Researcher: The target is a restriction endonuclease from Clostridium gasigenes, or possibly one domain of it, and the binder is a 75-residue minibinder.

Target sequence: MSGYEFEDFISKLFKKMGYSTSVTKRSGDQGIDVIVEKGDSKIGVQAKCYSGSVGNKAIQETVAGLRFYNCNKGLVVTNNYFTKSAVELAQINDIVLWDRTMLKQKINELF

Starting binder: MSEEEKEKEKFEDLFLELAQKLLTGEYEETRELKRDLAELRRIIKQIKATDDPERKAELWRRGKKVIRKILKQVQ

The two are predicted to dock like this:
């Protein structure tokens, strides 16, 4: 599954959860792939679908992107797992993480 | 890993694939598709309703078969 396909999937998953969604343009380096909104929440979402664990770089990119897109919450989603240091960094920066286990749980709840 | 845990993991991997196809794919919503989706929901409900690992393992296996049947319909 390509990175574009995974981003599209995540966008549509949030749409099914009742969010309005937009996919960011590939131009620029802003660290956010999908923006989702519901009520007062505007969440910048980074979608990672590569093999191997997701590290600190993804968290750092997401934090930077929140400012650029004026999001008040950040989320990194992967079909894989996060490193220990990524988990710690996300906690400090109030970034929510969905690893493969959490992604499966969210899907089971919707269907 | 127990037999039930192995079957559950395989089911969840297939269910993730199914969810991706259902949300992003183009397919006809046939009567067969609706029936198979309903069967899958019934199986999931039955899994939640039992604590018996042997029964759960059988239900996970049945669920996988139904998912594969649905995946052929939503290419």

What is the site like?

Modeller: It is mostly helical, with the target's hydrophobic Phe9, Leu13, Leu103, Ile107 and Phe111 lying among charged residues such as Lys12, Arg100 and Lys104. The binder's first helix rests against it. All structures and outcomes here are computed, not measured.

Researcher: The starting binder is our running best. Is p.Leu16Gln + p.Gln20Glu + p.Arg41Gln predicted to bind more strongly?

Modeller: No, it is predicted to bind more weakly. Binder Leu16 originally meets target Phe9, Leu103 and Ile107, Gln20 meets target Met1 and Phe9, and Arg41 has no stable partner. The variant cannot be placed reliably. Added polarity against hydrophobic residues may hurt, but no substitution is isolated.

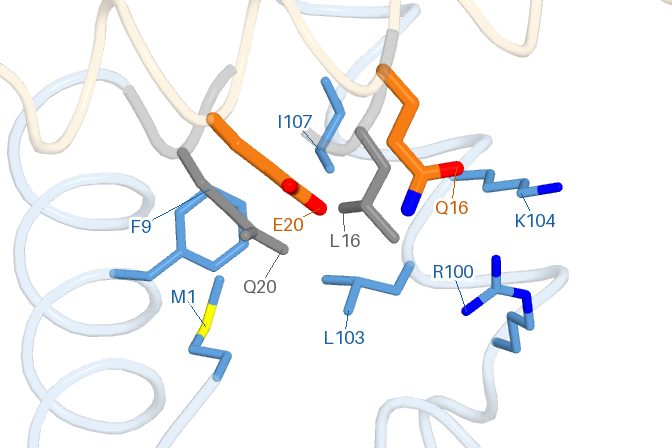
Binder p.Leu16Gln + p.Gln20Glu near target Met1, Phe9, Leu103 and Ile107, with old side chains gray, new ones orange and target residues blue. The close-ups each come from a single predicted structure, whose polar contacts are dashed; only those that persist from model to model count as bonds in the text.

Researcher: Would p.Phe15Trp + p.Ala19Ser + p.Leu23Tyr make the complex more or less stable?

Modeller: Less stable, by prediction. All three original residues touch target Phe111. The new arrangement is uncertain, though larger rings and added hydroxyls could suit that hydrophobic surface poorly.

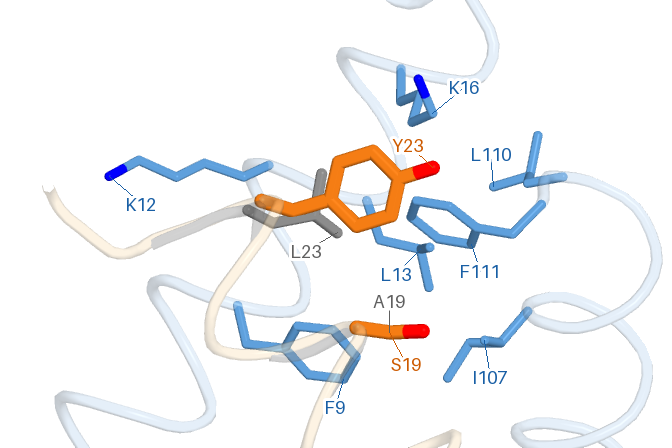
Binder p.Ala19Ser + p.Leu23Tyr, overlaid on the earlier pose, near target Phe9, Leu13 and Phe111.

Researcher: What does p.Leu23Phe alone do to binding?

Modeller: It weakens predicted binding. Binder Leu23 nestles among target Phe9, Lys12, Leu13, Lys16 and Phe111, while the variant finds no dependable placement. Phenylalanine is hydrophobic too, so shape probably matters here.

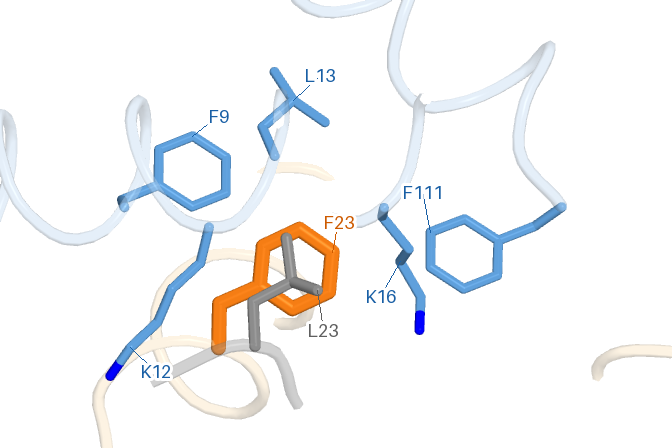
Binder p.Leu23Phe among target Phe9, Lys12, Leu13, Lys16 and Phe111.

Researcher: Is p.Phe15Trp + p.Ala19Leu + p.Leu23Phe a gain, a loss or neutral?

Modeller: A predicted loss, with no trustworthy new contacts. Enlarging three binder residues around target Phe111 may crowd it, although p.Leu23Phe is already unfavorable alone.

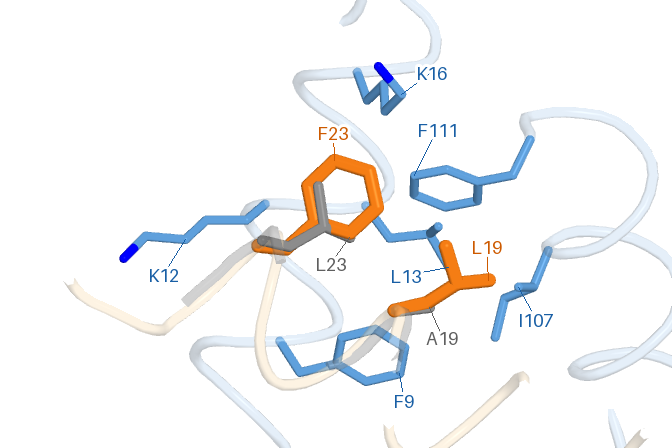
Binder p.Ala19Leu + p.Leu23Phe, overlaid on the earlier pose, near target Phe9, Ile107 and Phe111.

Researcher: Does p.Glu12Met improve on the running best?

Modeller: No, it is a predicted step backward. Binder Glu12 lies against target Lys104. Methionine gives up the complementary charge, a plausible cost, though its own placement is unresolved.

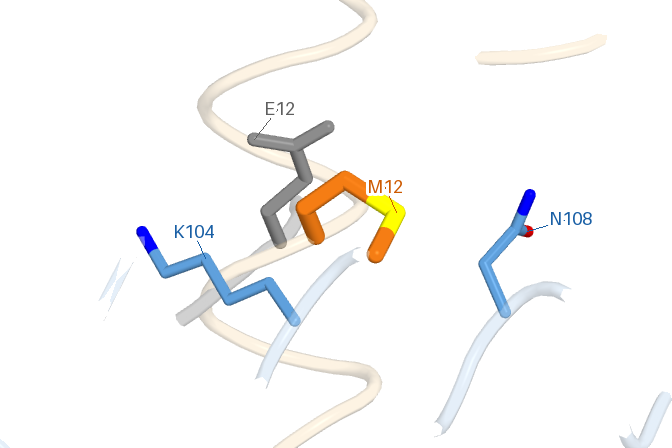
Binder p.Glu12Met beside target Lys104 and Asn108.

Researcher: Is p.Glu12Asp + p.Thr24Leu expected to bind more strongly?

Modeller: No, weaker binding is expected. Aspartate keeps the charge but shortens the reach toward target Lys104, and leucine adds bulk where binder Thr24 meets target Asp8, Phe9 and Lys12. Either could matter, and the variant's contacts are unclear.

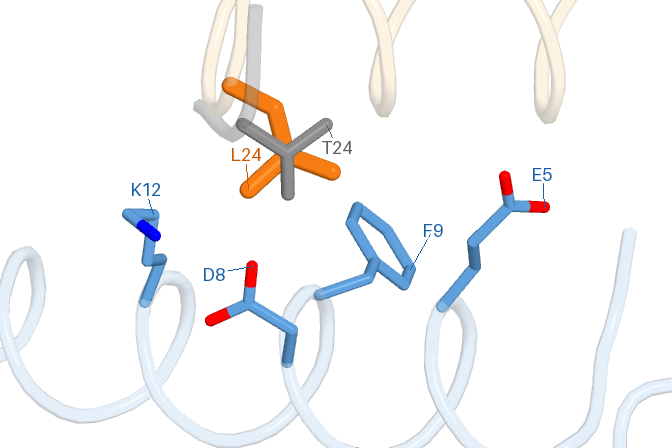
Binder p.Thr24Leu near target Glu5, Asp8, Phe9 and Lys12.

Researcher: With p.Leu16Ile, would the complex be more or less stable?

Modeller: Less stable in the model, with no well-defined pose. Isoleucine branches closer to the backbone, which may spoil the fit leucine has against target Phe9, Leu103 and Ile107.

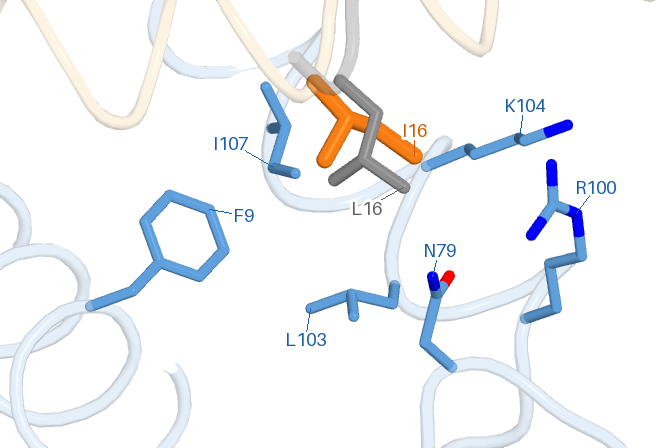
Binder p.Leu16Ile near target Phe9, Leu103 and Ile107.

Researcher: How does p.Asp13Glu + p.Ala19Ile + p.Leu22Asn affect binding?

Modeller: Predicted binding weakens. Binder Asp13 forms salt bridges with target Arg100 and Lys104, Ala19 touches target Phe111, and Leu22 has no consistent contact. A longer acid or extra bulk might disturb the fit, but the variant's geometry is too uncertain to tell.

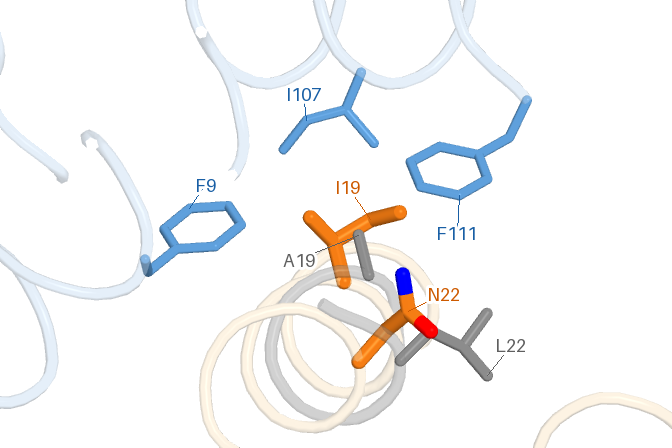
Binder p.Ala19Ile + p.Leu22Asn, overlaid on the earlier pose, near target Phe9, Ile107 and Phe111.

Researcher: Label p.Glu9Gly + p.Glu12Asn + p.Leu22Ala as gain, loss or neutral.

Modeller: A computed loss. It removes two binder acids near target Lys104, although Glu9 only grazes that residue, and glycine tends to loosen helices. Without a reliable pose, both explanations are tentative.

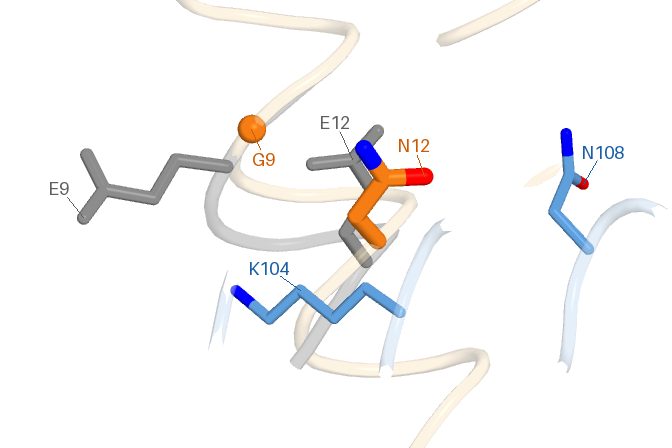
Binder p.Glu9Gly + p.Glu12Asn near target Lys104 and Asn108.

Researcher: Is p.Arg41Phe an improvement on the running best?

Modeller: No, the prediction is a step backward. Arg41, on the binder's second helix, has no lasting hold on the target, and the variant has no settled placement. The contacts do not explain this result.

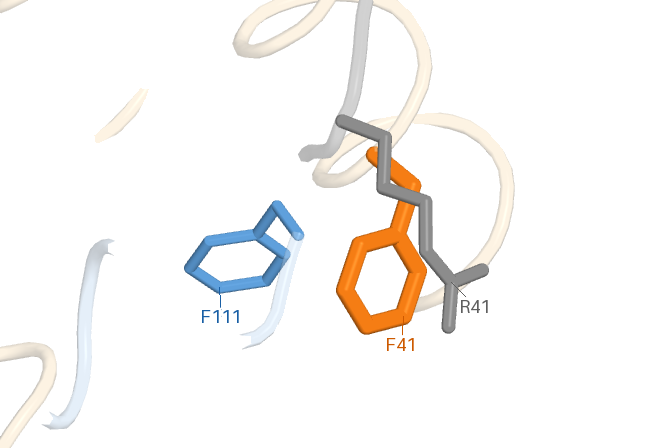
Binder p.Arg41Phe near target Phe111.

Researcher: Is p.Asp13Pro + p.Leu22Met + p.Leu23Gln predicted to bind more strongly?

Modeller: No, it is predicted to bind more weakly, so the starting binder remains the running best. Proline cannot keep the salt bridges to target Arg100 and Lys104 and may kink the helix, while glutamine brings a polar group where binder Leu23 meets target Phe9, Leu13 and Phe111. The variant's pose is uncertain, and no single cause can be assigned.

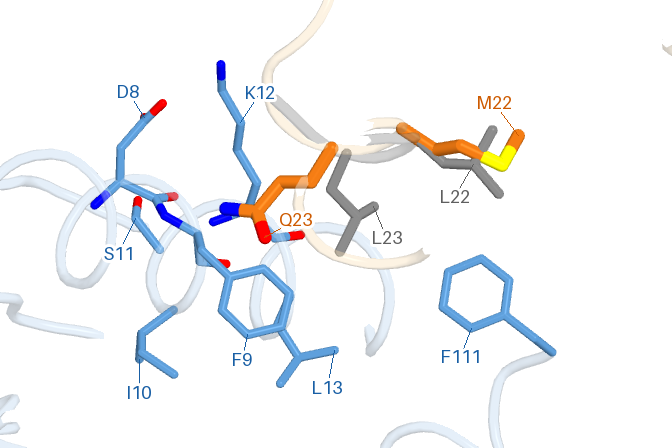
Binder p.Leu22Met + p.Leu23Gln, overlaid on the earlier pose, near target Phe9, Lys12, Leu13 and Phe111.

Researcher: If p.Lys10Glu + p.Gln20Phe + p.Ile44Lys went into the binder, would the complex be more or less stable?

Modeller: More stable, by prediction, and the variant becomes the running best. Binder Phe20 keeps glutamine's contacts with target Met1 and Phe9 and adds Glu5. On the binder's second helix, Lys44 hydrogen-bonds to the side chain and backbone of target Asn108, where isoleucine has no regular partner. Binder Leu16 also gains target Lys104, while position 10 stays unengaged. Aromatic packing and the new hydrogen bonds may both help, but this round cannot divide the credit.

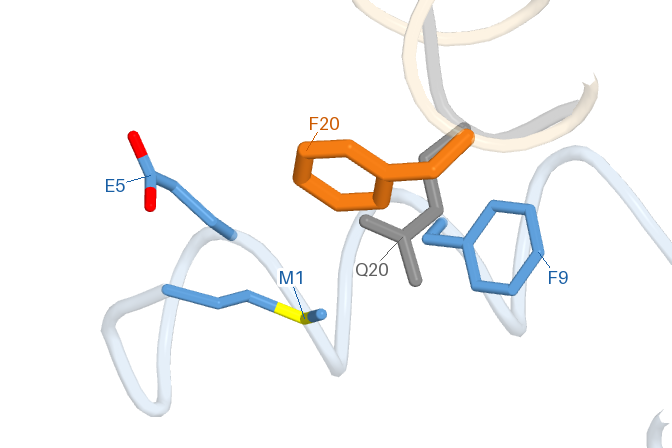
Binder p.Gln20Phe near target Met1, Glu5 and Phe9.

Researcher: What does adding p.Phe15Leu do to binding?

Modeller: It greatly strengthens predicted binding and is carried forward. Leucine meets the same target residues as phenylalanine: Ile107, Asn108 and Phe111. The gains come further along the helix, where binder Ala19 now reaches target Phe9 and binder Leu22 reaches target Phe111. The smaller side chain may let the helix settle closer. That would also fit the losses of both Trp15 variants, although they carry other substitutions.

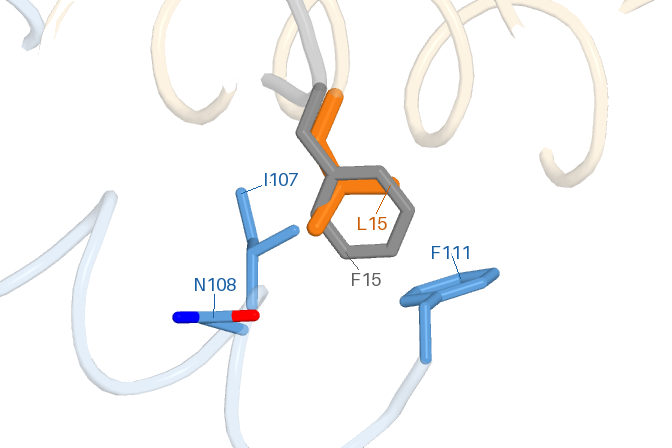
Binder p.Phe15Leu near target Ile107, Asn108 and Phe111.

Researcher: Is p.Leu16Ala a gain, a loss or neutral?

Modeller: A large predicted loss, so leucine stays. Binder Leu16 fits against target Phe9, Leu103, Lys104 and Ile107, whereas alanine only brushes Ile107. Binder Ala19 also loses its contact with target Ile107. Alanine probably leaves a gap. Taken with the glutamine and isoleucine variants, this suggests that the position needs leucine's size and shape as well as its hydrophobicity.

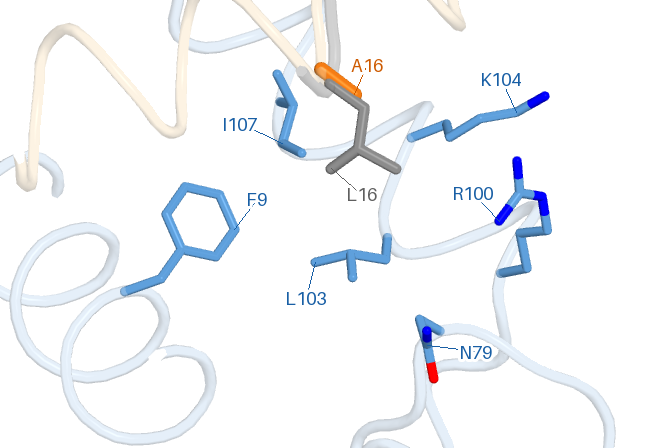
Binder p.Leu16Ala near target Phe9, Leu103, Lys104 and Ile107.

Researcher: Is p.Lys21His + p.Gln73Ile an improvement on the running best?

Modeller: Yes, a predicted improvement, and both substitutions are kept. Position 21 is on the binder's first helix and position 73 on its third. Neither engages the target consistently, before or after, so the contacts leave this gain unexplained.

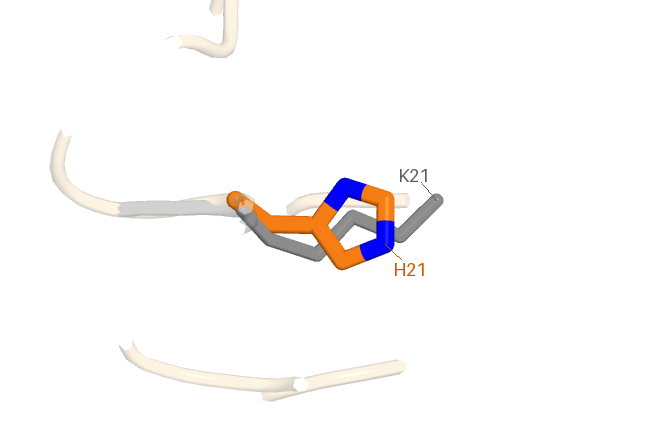
Binder p.Lys21His, with no target residue close enough to be drawn.

Researcher: Is p.Thr24Ser + p.Arg41Tyr + p.Lys44Ala expected to bind more strongly?

Modeller: No, much weaker binding is expected. In the running best, binder Lys44 hydrogen-bonds to the side chain of target Asn108 and the backbones of Asn108 and Phe111, and it leans on Phe111 too. Alanine keeps only a faint touch on Phe111. Binder Thr24 rests on target Asp8 and Phe9, whereas serine merely grazes target Lys12. Elsewhere, binder Glu12 and Leu15 lose target Asn108, and binder Leu16 loses target Ile107.

There are new contacts as well. Binder Tyr41 lies against target Phe111, which arginine hardly reaches, binder Leu40 joins it, and binder Leu23 meets target Lys16. These apparently fail to offset the lost hydrogen bonds and packing, though the three substitutions cannot be judged separately.

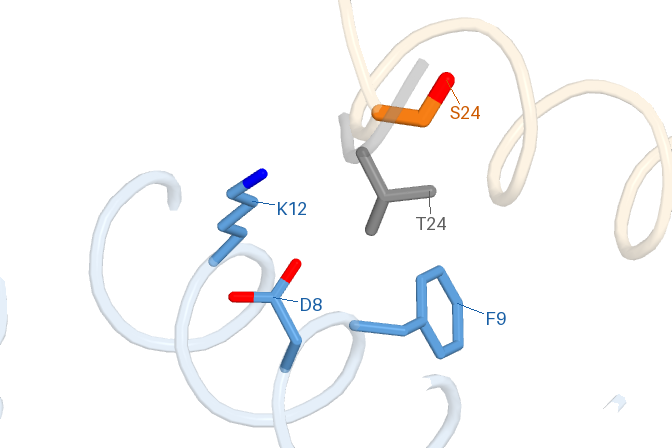
Binder p.Thr24Ser near target Asp8, Phe9 and Lys12.

Researcher: Which design is best overall?

Modeller: The one carrying p.Lys10Glu + p.Phe15Leu + p.Gln20Phe + p.Lys21His + p.Ile44Lys + p.Gln73Ile. It is predicted to be far better than the start, and its interface is modelled with confidence.

Final binder: MSEEEKEKEEFEDLLLELAFHLLTGEYEETRELKRDLAELRRIKKQIKATDDPERKAELWRRGKKVIRKILKIVQ

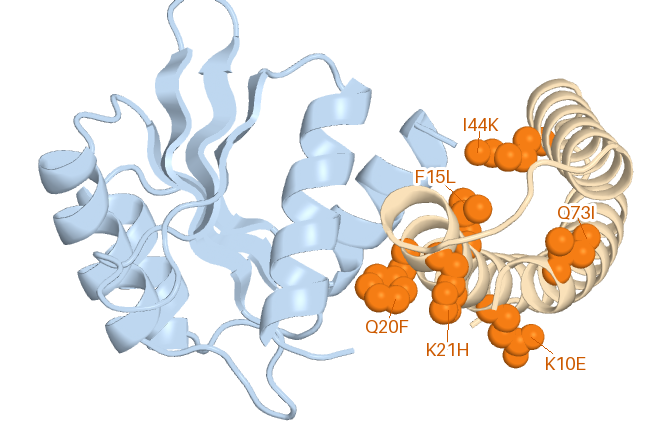
The whole final complex, with the target pale blue, the binder pale orange and the side chains that differ from the start as orange spheres.

Researcher: What does this target want from a binder?

Modeller: The predictions favor a closely fitted hydrophobic helix face over target Phe9, Ile107 and Phe111, made of binder Leu15, Leu16, Ala19, Leu22 and Leu23. Single substitutions give the clearest support: leucine is favored over phenylalanine at 15 and 23, and over isoleucine or alanine at 16.

Around that core, they favor binder Glu12 by target Lys104 and Asn108, and binder Asp13 bridging to target Arg100 and Lys104. They also favor an aromatic ring at binder position 20 against target Met1, Glu5 and Phe9, threonine at 24, and a long hydrogen-bond donor, lysine, at 44 reaching target Asn108 and Phe111. Apart from Glu12, these preferences rest on combined substitutions and are less certain.

The predictions argue against large rings at 15 and 23, shrinking or reshaping Leu16, removing the acid at 12, and phenylalanine at 41. More tentatively, they also disfavor extra bulk at 19, polar side chains in the hydrophobic face, and proline or glycine in the contacting helix.